Client: The target is an F5/8 type C domain-containing protein from Myida: MYDLAGKGGGASIVLATSNDQRHPPENMLDGSDDTFWSSTGLFPQEFILSFGNTADVQKVSITGYNIRHLQIEKSTSPDASSFEPVTEKDIPQTDGQLQVQDIDVRTKASYLRFVVDAGYDHFIAIYKLNVSGNA

The starting nanobody, numbered sequentially along its chain, is: QVQLQESGGGLVQAGGSLRLSCAASGNPSGIALLGWYRQAPGKEREFVAAILDNGDASYADSVKGRFTISRDNAKNTVYLQMNSLKPEDTAVYYCASIVTDYWGQGTQVTVSS

Consultant: All structures and changes in binding here are predictions, not measurements.

Client: What does L33F/V99G do to the nanobody?

Consultant: It is predicted to be beneficial and becomes the parent sequence. In CDR1, Phe33 keeps leucine's contacts with target Tyr65 and Phe123 and adds Phe36, plausibly fitting this aromatic patch better. In CDR3, Gly99 gives up valine's packing on target Asp34 and Tyr127, while the neighbouring Ile98 backbone gains a hydrogen bond to that tyrosine. Either substitution could be responsible.

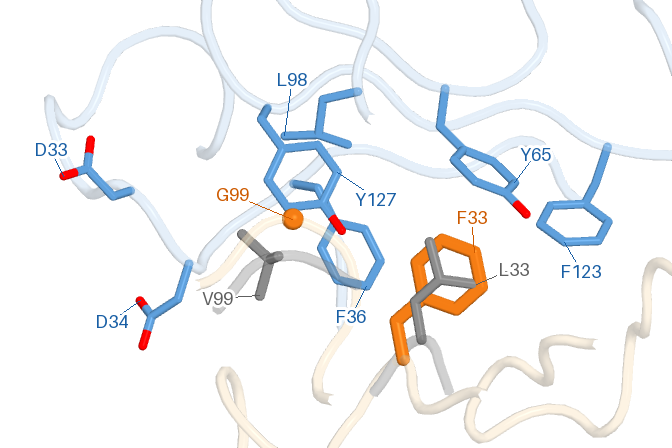
L33F/V99G near target Phe36, Tyr65 and Tyr127, with old side chains gray, new ones orange and target residues blue. These views use one predicted model apiece and draw its polar contacts as dashes; the description keeps to bonds found in a majority of the models.

Client: And L52F/S58G/Y59L, in CDR2?

Consultant: This candidate is predicted to be strongly deleterious, with no reliable binding pose. Binder Leu52 lies against target Phe36 and Phe123, where a ring may not fit, and glycine removes the Ser58 hydroxyl beside target Tyr65.

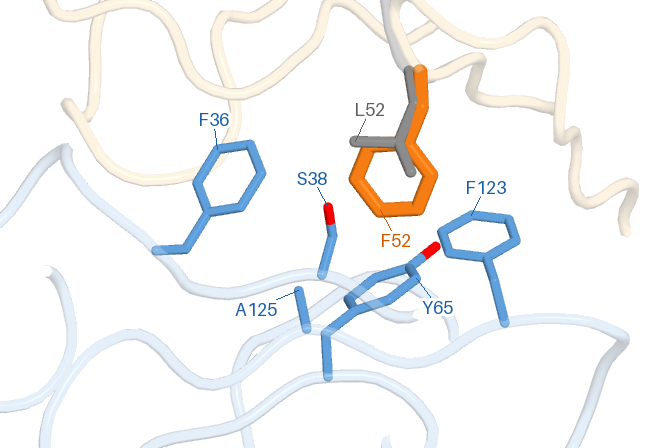
L52F laid onto the parent's pose, beside target Phe36 and Phe123.

Client: What about F33L/D56N/G99V?

Consultant: The predicted effect is strongly deleterious. Binder Asn56 touches target Phe123 as aspartate does, so suspicion falls on the two reversions. Leu33 no longer reaches target Phe36, and the backbone bond to target Tyr127 disappears.

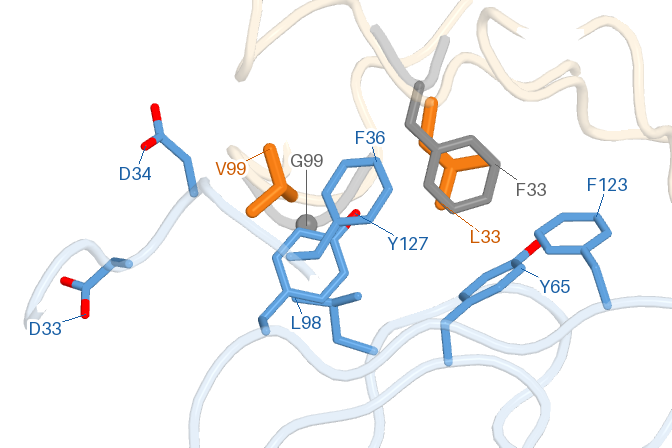
F33L/G99V with target Asp34, Phe36 and Tyr127.

Client: How does F33L/L52W/I98L fare?

Consultant: It is predicted to be highly deleterious. No dependable pose emerges, but all three binder positions face the target's aromatic patch, so shrinking one, enlarging another and reshaping the third may spoil the fit.

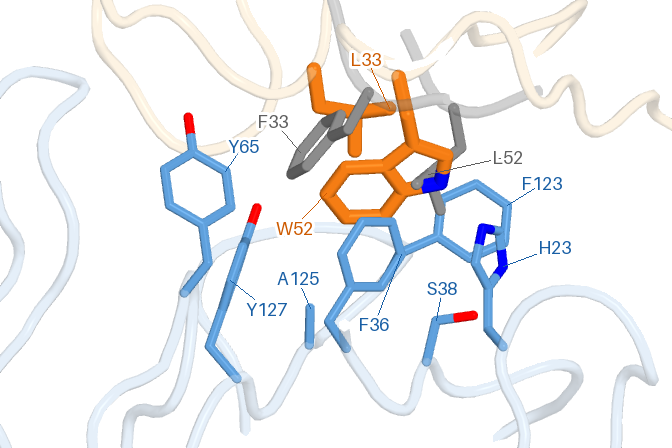
F33L/L52W among target Phe36, Tyr65 and Phe123.

Client: What happens with N54D/I98Y?

Consultant: The pair is predicted to be strongly deleterious, leaving the pose uncertain. Tyrosine may be too large where binder Ile98 meets target Tyr65. Binder Asn54 only grazes target Arg22, so its contacts explain little.

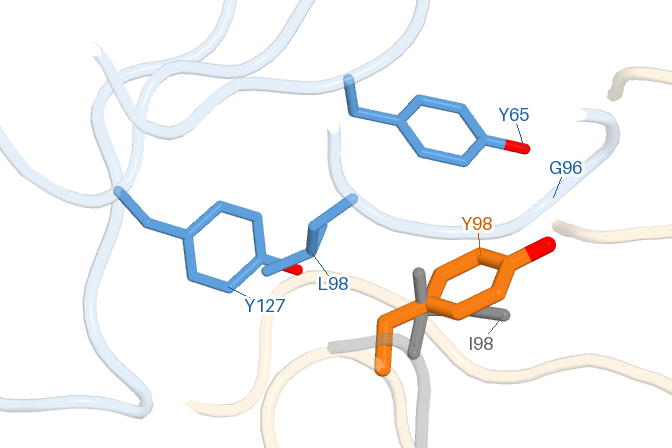
I98Y laid onto the parent's pose, near target Tyr65 and Tyr127.

Client: And G30N/D56T/G99M?

Consultant: Strongly deleterious is the prediction, with no convincing placement. Both binder glycines sit close to the target, Gly30 by its Asp34 and Gly99 by its Asp33, Leu98 and Tyr127, so these larger side chains may lack room.

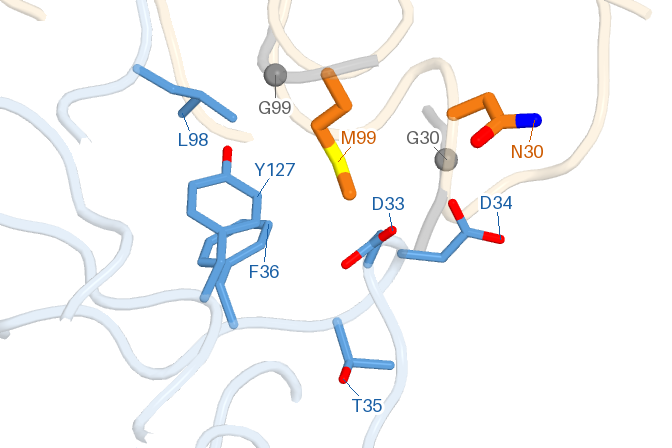
G30N/G99M near target Asp33, Asp34 and Tyr127.

Client: What comes of G30A/L52I/S58D?

Consultant: This candidate is predicted to be beneficial and is carried forward. Binder Asp58 keeps serine's hydrogen bond to target Tyr65 and adds one to Asn66, which may outweigh repulsion from target Asp121. The methyl of binder Ala30 rests on target Asp34, while Ile52 preserves leucine's hydrophobic contacts.

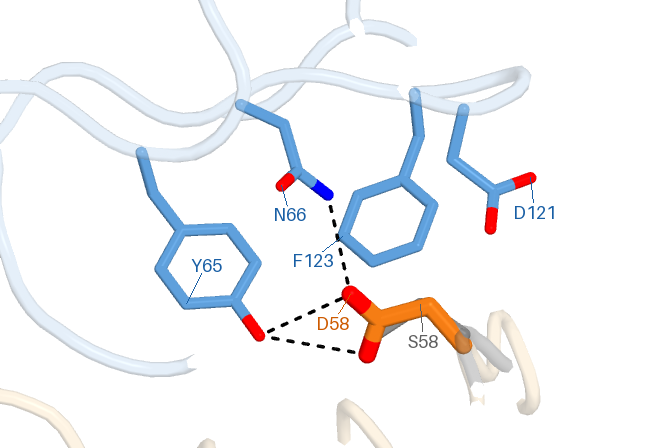
S58D with target Tyr65, Asn66 and Asp121.

Client: How about N54P/D56F?

Consultant: It is predicted to be severely deleterious, and the pose is unresolved. Phenylalanine cannot keep the hydrogen bond that binder Asp56 now makes to target His122, and proline may distort CDR2.

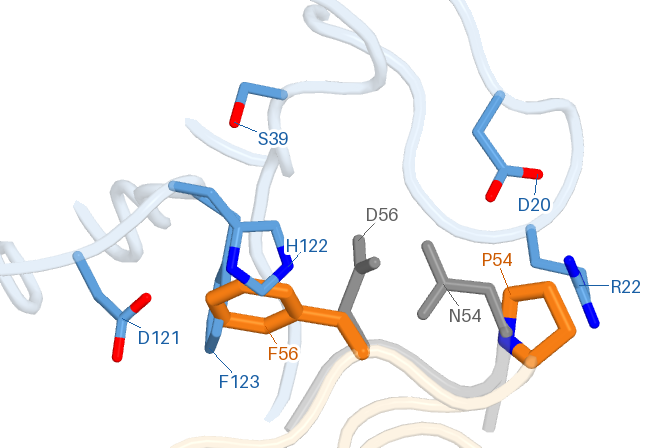
N54P/D56F laid onto the parent's pose, near target Asp20, His122 and Phe123.

Client: And S29D/D56A/T100S?

Consultant: These substitutions are predicted to be beneficial, giving a new parent sequence. Binder Ser100 hydrogen-bonds to target Asp34, which threonine hardly reaches, and binder Asp29 adds contact with target Thr35. Ala56 stays against target Phe123 but loses the His122 bond, suggesting that bond is dispensable. Elsewhere, binder Phe33 reaches target Tyr127 and binder Asn54 bonds to target Asp20, although Ile98 loses its backbone bond.

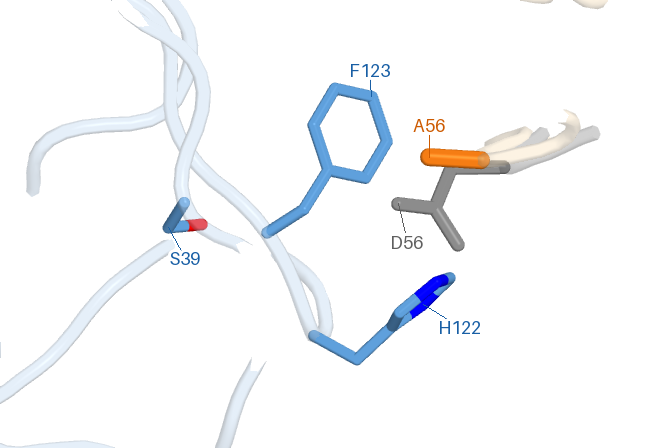
D56A beside target His122 and Phe123.

Client: What does F33W/A57V/Y59K do?

Consultant: A strongly deleterious effect is predicted. Binder Trp33 adds contact with target Ala125, but binder Ala32 slips off target Phe36 and binder Asp58 loses its bond to target Asn66. The larger ring may displace its neighbours; the other two positions scarcely meet the target before or after.

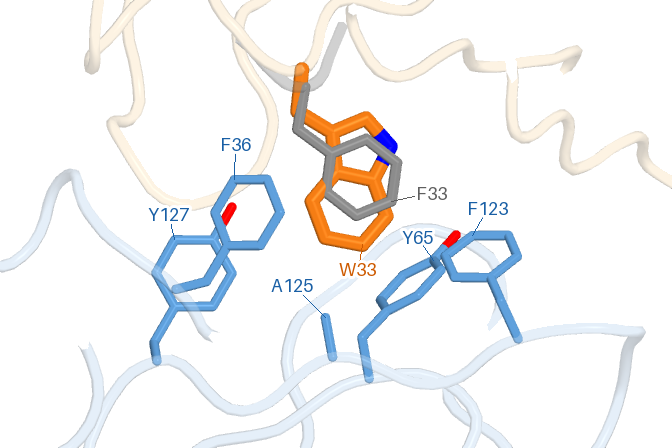
F33W among target Phe36, Tyr65, Phe123 and Ala125.

Client: What about D29W/I52L/G99P?

Consultant: It is predicted to be highly deleterious. Binder Trp29 and Asn27 lose their interactions with target Asp34, while Leu52 keeps isoleucine's partners. Binder Pro99 packs against target Leu98 and Tyr127 but lacks glycine's backbone bond to the latter, though Ile98 regains its own. Disruption around target Asp34 may be the cost.

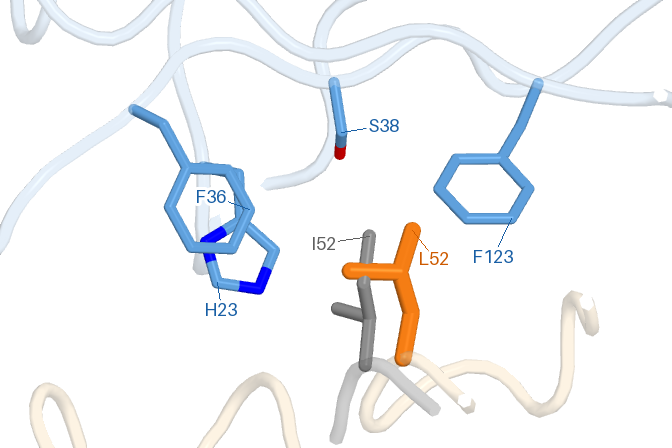
I52L beside target Phe36 and Phe123.

Client: And D29F/F33L/A57T?

Consultant: This one is predicted to be deleterious. Binder Leu33 falls short of target Tyr127, and binder Ala30 comes away from target Asp34. Phe29 keeps aspartate's partners and Thr57 remains peripheral, so the missing ring at binder position 33 is a plausible cause.

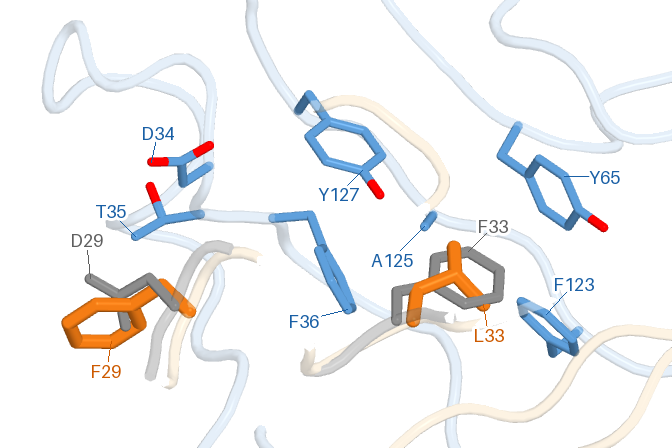
D29F/F33L with target Asp34, Thr35, Phe36 and Tyr127.

Client: How does N54H/A56I/I98T fare?

Consultant: It is predicted to be strongly deleterious, without a trustworthy pose. Histidine may break the bond to target Asp20, isoleucine may crowd target Phe123, and threonine offers target Tyr65 less hydrophobic surface.

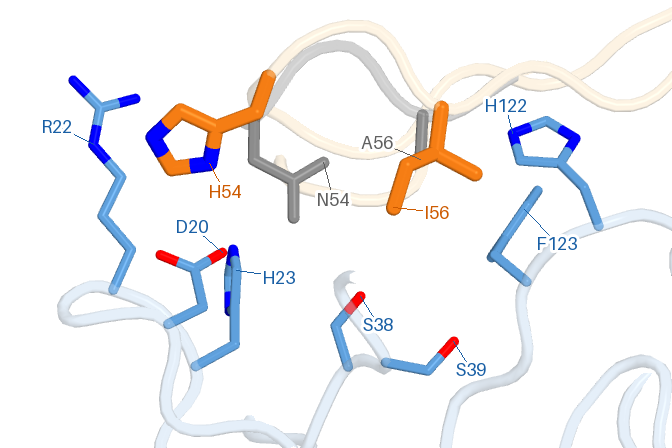
N54H/A56I laid onto the parent's pose, near target Asp20 and Phe123.

Client: What happens with A30G/D58S?

Consultant: The double reversion is predicted to be deleterious. Binder Gly30 only brushes target Asp34, and binder Ser58 bonds to target Tyr65 but not Asn66. Because Ile52 stays, this supports a contribution from the Ala30 and Asp58 pair, without separating them.

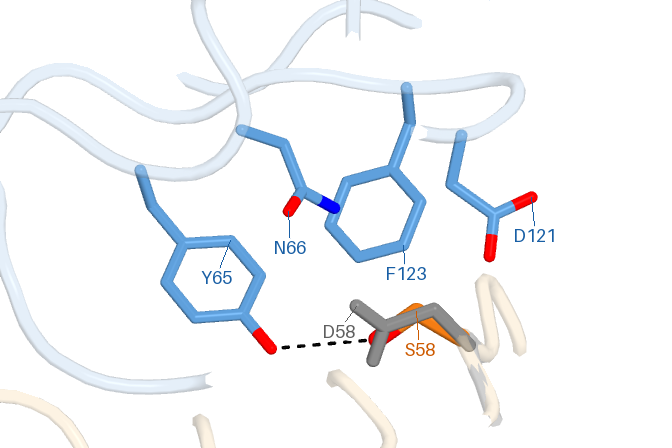
D58S with target Tyr65, Asn66 and Asp121.

Client: And D29S/F33K/Y59V?

Consultant: The prediction is strongly deleterious. Binder Lys33 touches the same aromatic residues as phenylalanine, but burying a charge there is probably costly. Ser29 loses target Thr35, and binder Asn27 and Ala30 let go of target Asp34. New links to target Asp121, from binder Val59's backbone and Lys64, apparently cannot compensate.

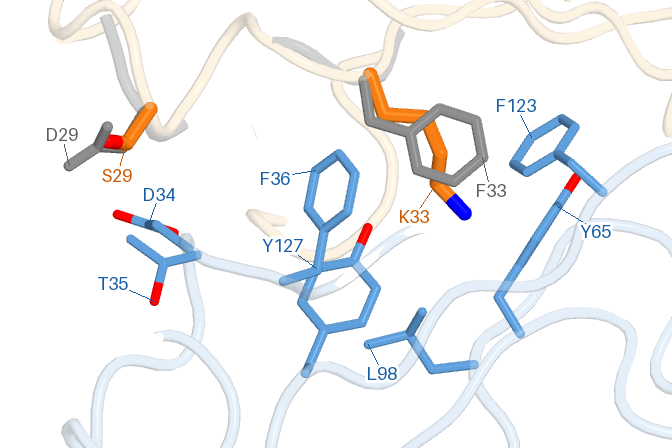
D29S/F33K near target Asp34, Phe36, Tyr65 and Phe123.

Client: What comes of D29Y/I52W/D58W?

Consultant: This candidate is predicted to be severely deleterious, with no settled pose. The tryptophans may overcrowd target Phe123, and the binder loses the carboxylate that bonds to target Tyr65 and Asn66.

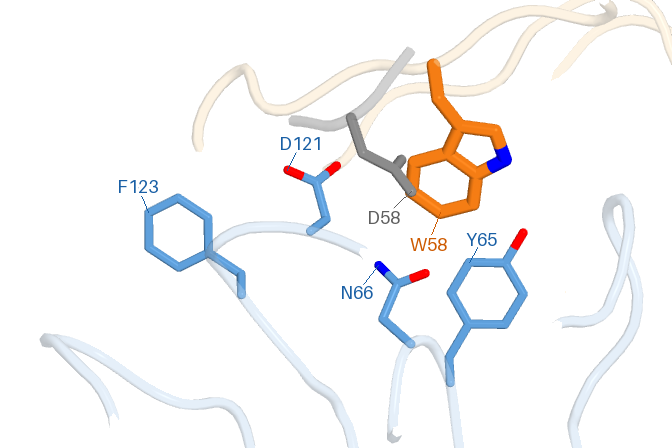
D58W beside target Tyr65, Asn66 and Phe123.

Client: How about A50F/N54K/I98F?

Consultant: It is predicted to be strongly deleterious and cannot be placed reliably. Binder Ala50 and Ile98 both border target Tyr65, where two added rings may clash. Lysine could suit target Asp20, but any such benefit is hidden here.

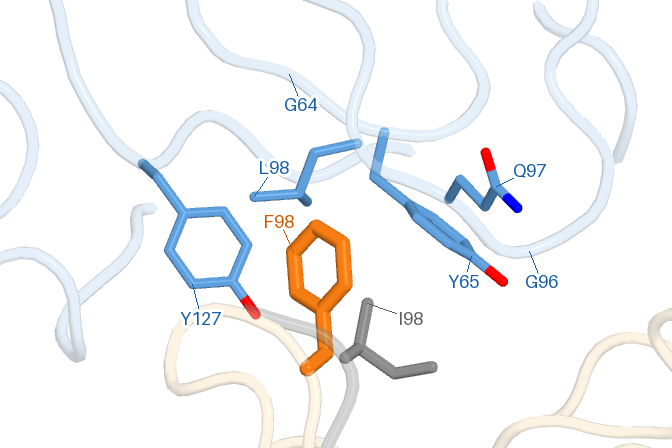
I98F laid onto the parent's pose, near target Tyr65, Gly96 and Leu98.

Client: And F33L/I98W/S100K?

Consultant: These substitutions are predicted to be highly deleterious. Yet binder Trp98 adds a hydrogen bond to the backbone of target Gly96, and binder Lys100 replaces serine's bond to target Asp34 with a salt bridge. Leu33 loses target Tyr127 and binder Tyr37 loses packing on target Gly96, but the contacts do not fully explain so large a drop.

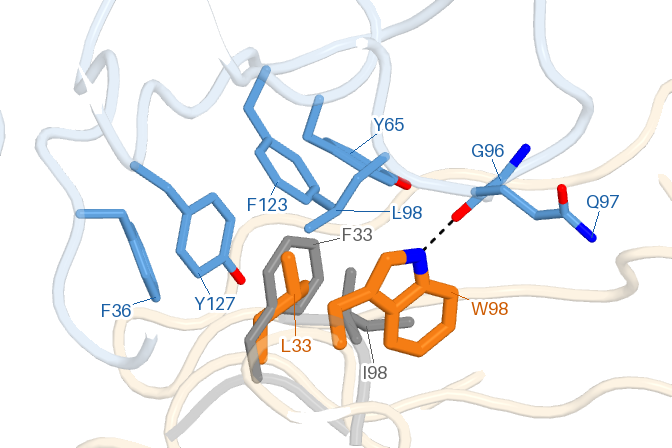
F33L/I98W with target Tyr65, Gly96 and Tyr127.

Client: Which design is best overall?

Consultant: The one carrying S29D/G30A/L33F/L52I/D56A/S58D/V99G/T100S, with a confidently modelled interface and a large predicted improvement over the start: QVQLQESGGGLVQAGGSLRLSCAASGNPDAIAFLGWYRQAPGKEREFVAAIIDNGAADYADSVKGRFTISRDNAKNTVYLQMNSLKPEDTAVYYCASIGSDYWGQGTQVTVSS

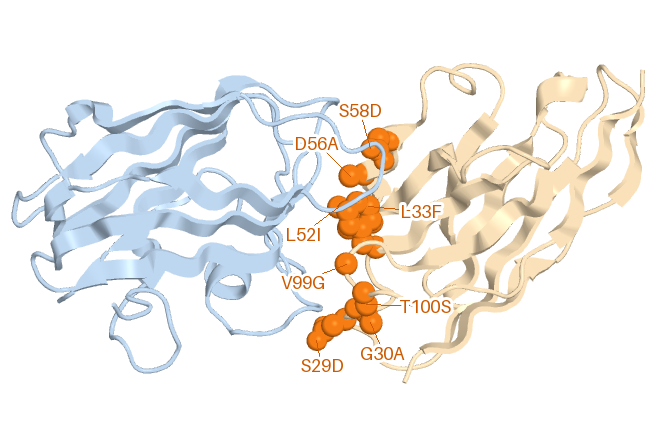
The final complex, with the target pale blue, the binder pale orange and side chains that differ from the start as orange spheres.

Client: What does this target want from a binder?

Consultant: The predictions favor closely fitted hydrophobic side chains on the target's Phe36, Tyr65, Phe123 and Tyr127: phenylalanine at binder position 33, flanked by isoleucines at 52 and 98. Around them they favor the small Ala30, Ala56 and Gly99.

Polar contacts surround this core. Binder Asp58 bonds to target Tyr65 and Asn66, binder Asn27 and Ser100 to target Asp34, binder Asp53 to target Arg22 and His23, and binder Asn54 to target Asp20. The nanobody's framework Tyr37 and Phe47 meet the target loop at Gly96.

Since the substitutions come in groups, each preference is an inference. The predictions disfavor leucine, tryptophan or lysine at binder position 33, aromatic rings at 52, 56, 58 or 98, and bulk at 99. They favor preserving the fit of the core over adding contacts with larger side chains.